Reworking a nanobody against RNA polymerase subunit sigma-70

A proline in a loop just past the end of a helix is the landmark of this site on RNA polymerase subunit sigma-70 from the PVC group. The starting nanobody gathered several side chains around that proline and laid its CDR3 across the neighbouring helices. The structures and binding effects described here are plausible, but all were computed and none measured.

Target sequence, possibly a single domain: MSQADDSQTDLELIALINDGDQYAFTTLYNRYKDWVVGLAYRFTGHHDDALDVMQETFSYLVRKFPGFELTAQMTTFLYPAVRNLSIAARKKRQRATSGEENFDLFAESEAGGDPDRDEFASLLKSLSDNHREILLMRFVDDMTQPEISEALDLPLGTVKSRLHHAVQAVKNSPAAMKLMDQG

Starting nanobody: QVQLQESGGGLVQAGGSLRLSCAVSGSLFSLDTFGWYRQAPGKQREFVASIDDDDDTKYRDSVKGRFTISRDNAKNTVYLQMNSLKPEDTAVYYCNAWEVIVDPPISFQQYWGQGTQVTVSS

Here is the predicted structure of the unmutated complex.
């Protein structure tokens, strides 16, 4: 029967998928689908677009087989695909709905209604796109600095410097100072 | 139903060349990924080459630069041009189709040919 289960590493699953094991692909899909949707939503701001990007991302992944060789962490491999597909989806929606040429890297999310979450969301929006992206990659996506370097195709020193400055921007914000005073 | 039939195998001296063909029927050929695998006696089957629907190719390191996979969408045929053959290339070569199923959730189905023997003499 299928040898795939959730305890297997990504490399073990990929070897099984290369041999045609559909359960191994389903396991890999289920392992990463929620992360892909969440990441796509951060870029698109629209749930239906995020689901489309997730579909396109896994269509992209499955077409790498057979013969796929993973040389980095799976999130490092998938991140640029999700980012690029999300930007394309955002541009397509913007042309279809408004025709405006303005474009931010990250979409404005649907309002949550929680005042504390709105304050954190406002803090993140106050950051430059580059600072916000690298903070989210490090602290939400749990990517290491070398993984971020590979996913964004940036020198490791640039990643270290950008992350340092992004953290300083957060620490120096009025919202962060307010939260520290609540301690 | 997808069917794959390999041809073009045979006996060749080291340094020689062979061209394998794989006739494909029952497939939306232009949308699928195709590959070649090989299996030597007493060894596990191993990946050799693949070509996707965008004509992007992949190769096992030991054949890179010597083997070329290609496809002809008009003839529904996949090819493996094998140059500079070595005795260690001796194996049964299998054509493989990788049909992507795009209805959610994304999945795939594999199909295999019966294989064609390639023997490289020293």

Numbering runs sequentially along each chain, with no antibody scheme. The nanobody's T33, F47, S50 and W98 surrounded the proline, target P66, while its I106 and F108 shared a hydrophobic patch formed by target I17, F25, F58 and V62. Every swap was made in the nanobody, and each variant was built on and compared with the working design, meaning the best one so far.

The first variant was P105→V/I106→H in CDR3, where the proline rested on target Y29 and the isoleucine on F25, F58 and V62. Predicted affinity decreased relative to the starting design. No reliable pose emerged, so the cause could have been a looser loop, a polar ring on a greasy surface, or both.

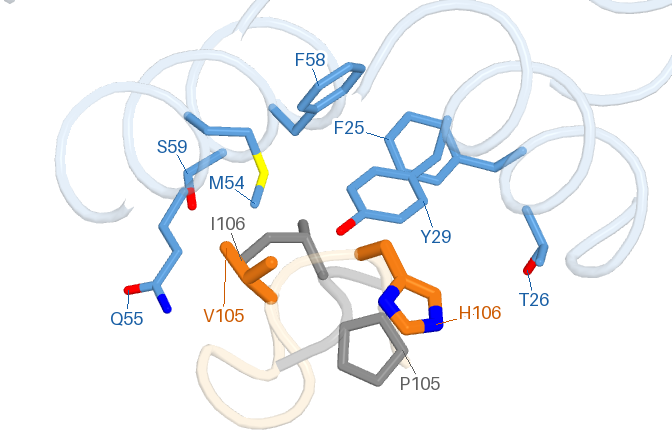
P105→V/I106→H near target F25, Y29 and F58, with old side chains gray, new ones orange and target residues blue. Dashes in these pictures mark polar contacts in a single prediction; the description keeps to bonds found in a majority of the models.

V100→W enlarged a CDR3 residue that lay against target V62 and R63. In this variant, the binder's modelled hold was about the same, and valine stayed. The tryptophan also reached target F65 and P66, but binder W98, P105 and F108 each gave up some packing, which may have cancelled the gain.

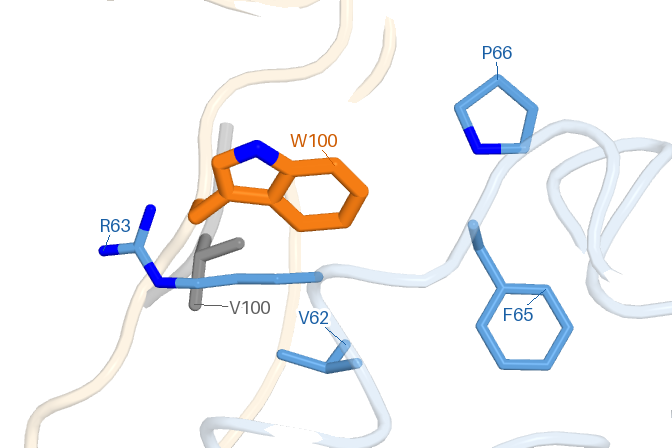
V100→W beside target V62, R63, F65 and P66.

Let's talk about K58→D/P105→V. The CDR2 lysine hydrogen-bonded to the backbone of target K64 and leaned on G67, while the proline touched target Y29. The pair hurt predicted binding badly and left no trustworthy pose. Aspartate cannot donate a hydrogen bond as lysine does, though the proline swap may share the blame.

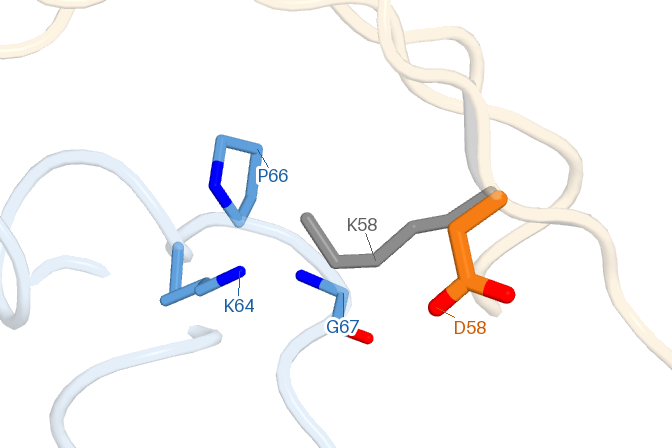
K58→D laid onto the earlier pose, by target K64, P66 and G67.

K58→L/S107→T replaced the same lysine along with a CDR3 serine that only grazed target F25 and V62. With these swaps, computed affinity fell steeply, and the binder could not be placed with confidence. Losing the lysine's hydrogen bond would fit both swaps at 58, but neither was tested alone.

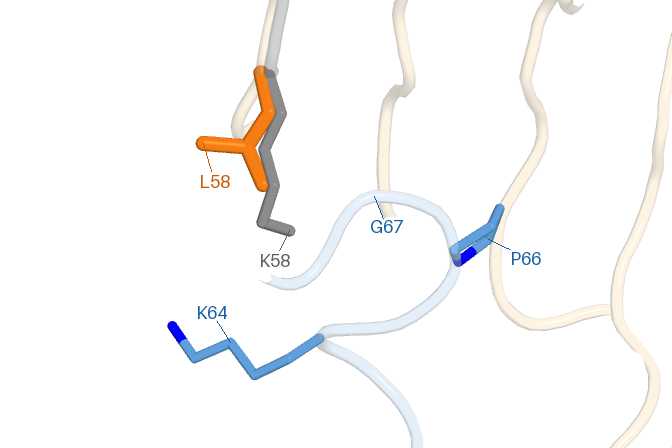
K58→L laid onto the earlier pose, by target K64, P66 and G67.

T33→A trimmed a CDR1 residue that pressed on target P66. Predicted affinity increased, and this became the working design. The alanine hardly reached P66, while binder D32 gained a salt bridge to target R63. Perhaps the smaller side chain let CDR1 settle more comfortably, enough to outweigh binder W98 leaving target I17 and binder D61 approaching the like-charged target E69.

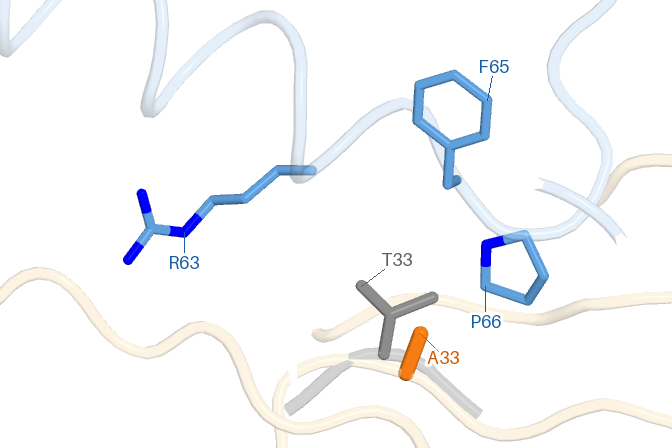
T33→A with target R63, F65 and P66.

I106→V shortened a side chain that now touched target F25, Q55, F58 and V62. The binder's computed hold was essentially unchanged, and isoleucine was kept. Valine let go of Q55 but still covered the hydrophobic residues, which suggested that those were the contacts that counted.

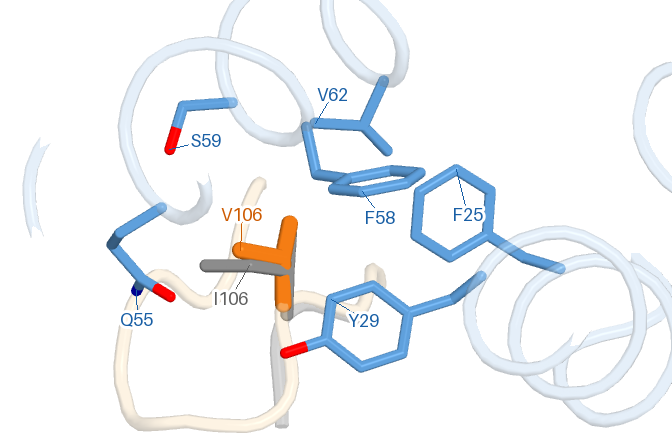
I106→V among target F25, Q55, F58 and V62.

Consider V100→L, at the valine lying on target V62 and R63. It hurt predicted binding. Leucine touched the same residues, but backbone hydrogen bonds from binder V102 to target Q55 and from binder F108 to target Q22 disappeared. Its shape may have nudged CDR3 out of position without adding an anchor of its own.

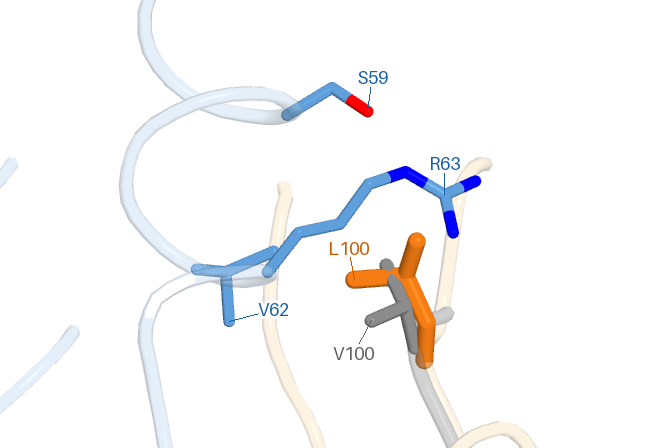
V100→L next to target S59, V62 and R63.

D32→A/F108→L changed the CDR1 aspartate paired with target R63 and the CDR3 phenylalanine spanning target I17, G20, D21, Q22, F25 and V62. With both swaps, expected affinity fell. Alanine made no lasting contact, and leucine kept only F25 and V62, losing the backbone hydrogen bond to Q22 as well. Either change could have been responsible.

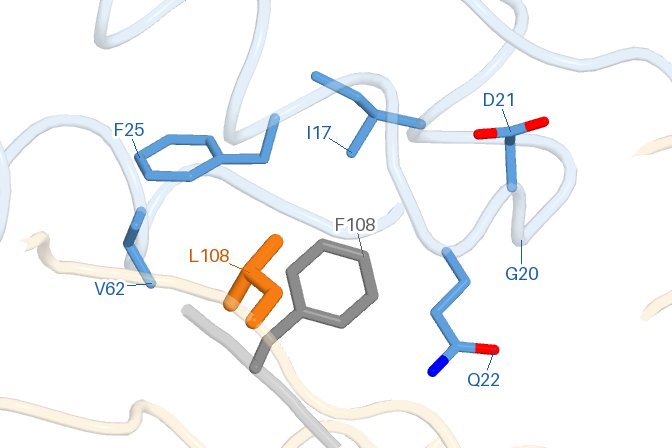
F108→L against target I17, G20, D21, Q22, F25 and V62.

D32→Y put an aromatic ring in place of that salt bridge to target R63. Predicted affinity decreased sharply against the working design. There was no dependable pose to explain why, and the ring's bulk may have mattered as much as the missing charge.

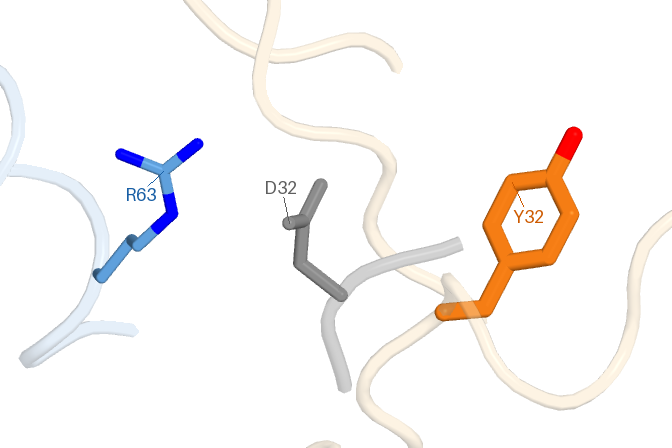
D32→Y laid onto the earlier pose, beside target R63.

I106→S brought a small polar residue to the position touching target F25, Q55, F58 and V62. In this variant, the modelled hold was weaker. Serine kept F58 and hydrogen-bonded to target S59, apparently a poor trade for the hydrophobic surface it uncovered.

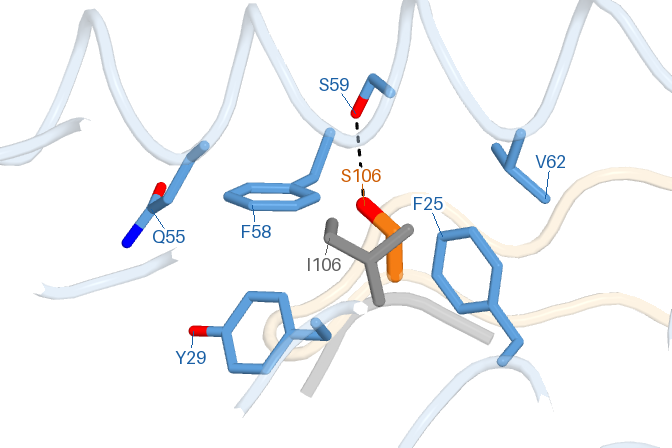
I106→S among target F25, F58, S59 and V62.

Now take F108→P, at the ring reaching from target F25 and V62 across to I17 and the G20 to Q22 turn. It hurt computed binding. Proline retained only F25 and V62, and the backbone hydrogen bond to Q22 vanished. Its short reach and lack of a backbone NH were the likely reasons.

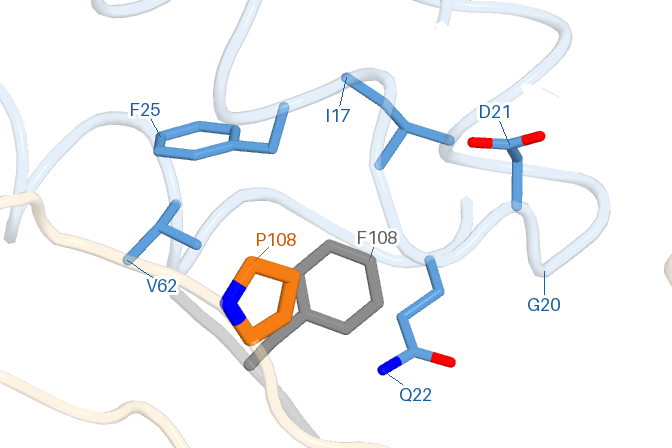
F108→P with target I17, G20, Q22, F25 and V62.

F108→S exchanged the same ring, with its broad footprint around target Q22 and F25, for a small hydroxyl side chain. With it, predicted affinity fell a long way. No convincing pose was found, but serine presumably could not supply even the partial hydrophobic cover that leucine and proline had.

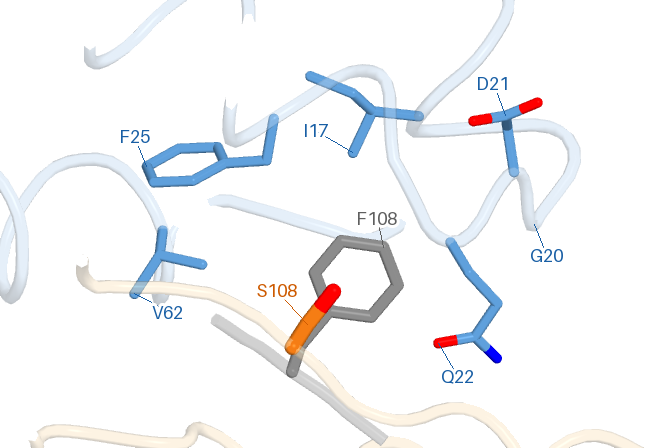
F108→S with target I17, G20, Q22, F25 and V62.

V100→Y returned to the valine on target V62 and R63. Predicted affinity increased, and the swap joined T33→A in the working design. Tyrosine preserved both contacts and hydrogen-bonded to the backbone of target F65. Neither tryptophan nor leucine had made that bond, so it was a likelier explanation than size. Binder W98 also regained target I17, and binder D61 moved away from target E69. The salt bridge from binder D32 and the backbone bond from binder V102 were lost, so neither seemed indispensable.

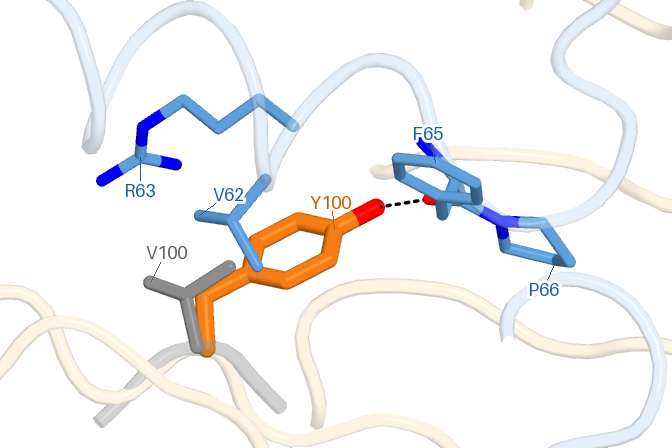
V100→Y beside target V62, R63, F65 and P66.

I106→F/Q110→L altered two CDR3 residues, the isoleucine then touching target F25, Y29, F58 and V62, and a glutamine resting on target G20. The binder's modelled hold was stronger, and both swaps were carried forward. Phenylalanine lay against target F25, Y29, Q55 and F58, its backbone hydrogen-bonding to T26, while leucine stayed on G20. Binder V102 and D103 gained hydrogen bonds to target Q55, and binder P105 reached target T26. The loop seemed better seated, though this variant could not separate the two swaps' contributions.

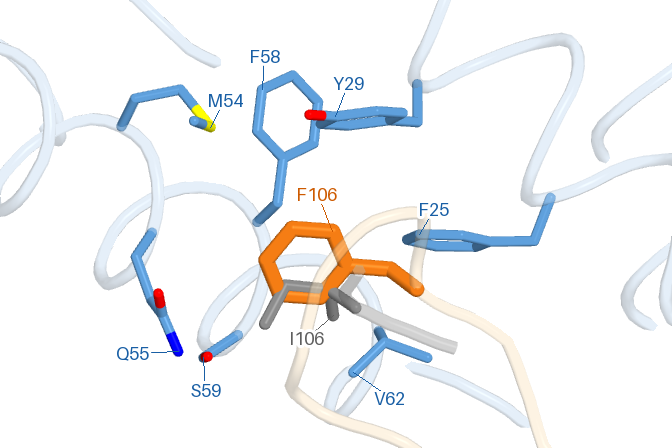
I106→F among target F25, Y29, Q55 and F58.

Let's turn to V102→I/F106→S. The CDR3 valine touched target S59 and bonded through its backbone to Q55, and the phenylalanine sat among the target's aromatic rings. Together the swaps hurt predicted binding. Isoleucine touched target S59 and R63 without the Q55 bond, and serine kept only F25 and F58. Lost hydrophobic cover at 106 was a reasonable suspect, given the earlier serine there.

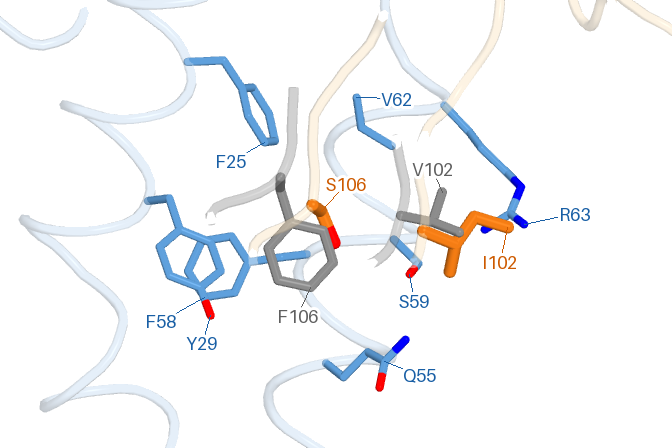
V102→I/F106→S near target F25, Q55, F58, S59 and R63.

F106→V put a small branched residue where the ring met target F25, Y29, Q55 and F58. With it, computed affinity stayed about where it was, and phenylalanine remained. Valine covered target F25, Y29, F58 and V62, which apparently made up for lost hydrogen bonds along the loop. This hinted that L110 had contributed to the earlier gain, although it was never tested alone.

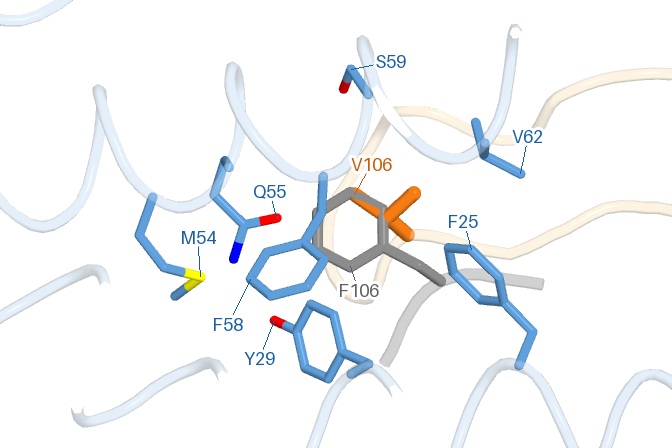
F106→V among target F25, Y29, F58 and V62.

F106→S came next on its own, at the same ring between target F25, Y29, Q55 and F58. Predicted affinity decreased greatly. Serine touched only F58, and binder V102 and D103 lost their hydrogen bonds to target Q55. The position again appeared to need a nonpolar side chain. The milder drop alongside V102→I suggested that isoleucine had partly compensated.

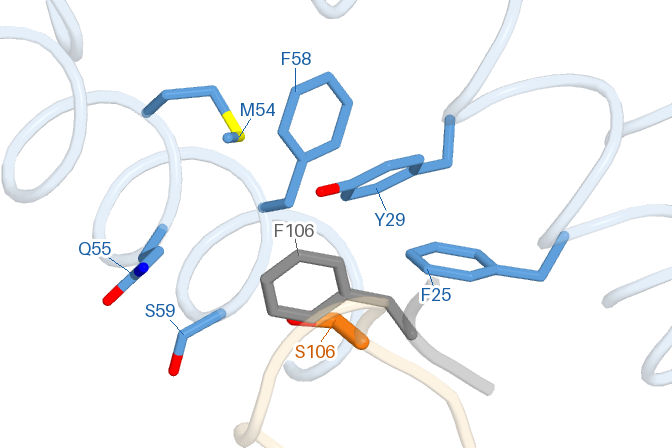
F106→S among target F25, Y29, Q55 and F58.

S107→L/F108→W replaced a serine now hydrogen-bonded to the backbone of target Q22 and the phenylalanine on target I17, G20, D21 and Q22. In this variant, the expected hold was weaker. Leucine rested on Q22, and tryptophan kept the old contacts while adding F25, V62 and a hydrogen bond to the G20 backbone. Those contacts alone did not explain the drop. However, binder P105 left target T26 and Y29, and binder F106 lost its bond to T26, so the added bulk may have displaced the adjoining stretch of loop.

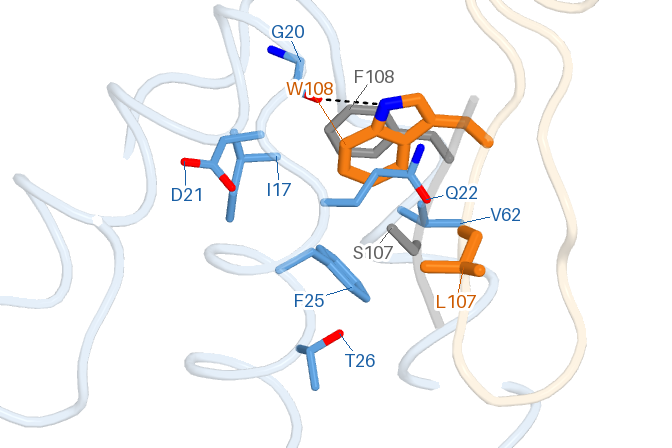
S107→L/F108→W near target I17, G20, Q22, F25 and T26.

The best design overall was T33→A/V100→Y/I106→F/Q110→L. It was predicted to bind far better than the starting nanobody, with moderate confidence in the modelled interface.

Final sequence: QVQLQESGGGLVQAGGSLRLSCAVSGSLFSLDAFGWYRQAPGKQREFVASIDDDDDTKYRDSVKGRFTISRDNAKNTVYLQMNSLKPEDTAVYYCNAWEYIVDPPFSFQLYWGQGTQVTVSS

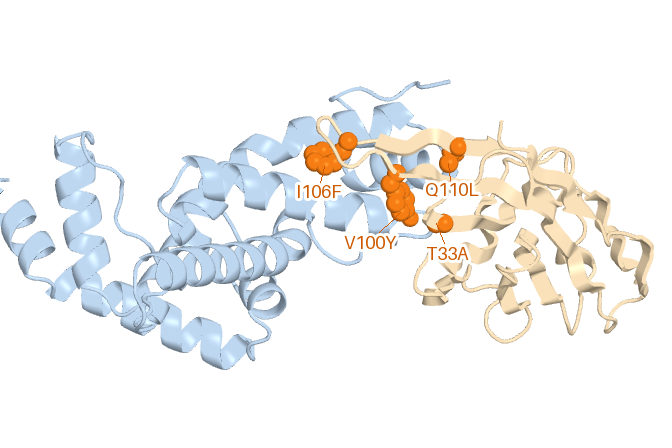
The whole final complex, with the target pale blue, the binder pale orange and side chains that differ from the start as orange spheres.

For this target, the predictions favored a CDR3 that covered the hydrophobic helical surface while hydrogen-bonding around its rim. Binder position 106 needed a nonpolar side chain against target F25 and F58, with valine doing about as well as isoleucine or phenylalanine. Position 108 did best as phenylalanine, reaching target I17 and the G20 to Q22 turn. Position 100 did best as tyrosine, bonded to the backbone of target F65. A small alanine was preferred at 33 beside target P66, and leucine at 110, over target G20, came as part of a favorable pair.

Binder F47, S50, K58 and W98 held the target's proline loop in both the starting and final models. K58 and P105 looked worth keeping, although each was changed only in paired swaps. The predictions argued against serine at 106, small residues at 108, leucine at 100, tyrosine at 32, and enlarging 107 and 108 together. Extra contacts from a bigger side chain brought no predicted benefit in either tryptophan variant, where the rest of CDR3 lost some of its fit.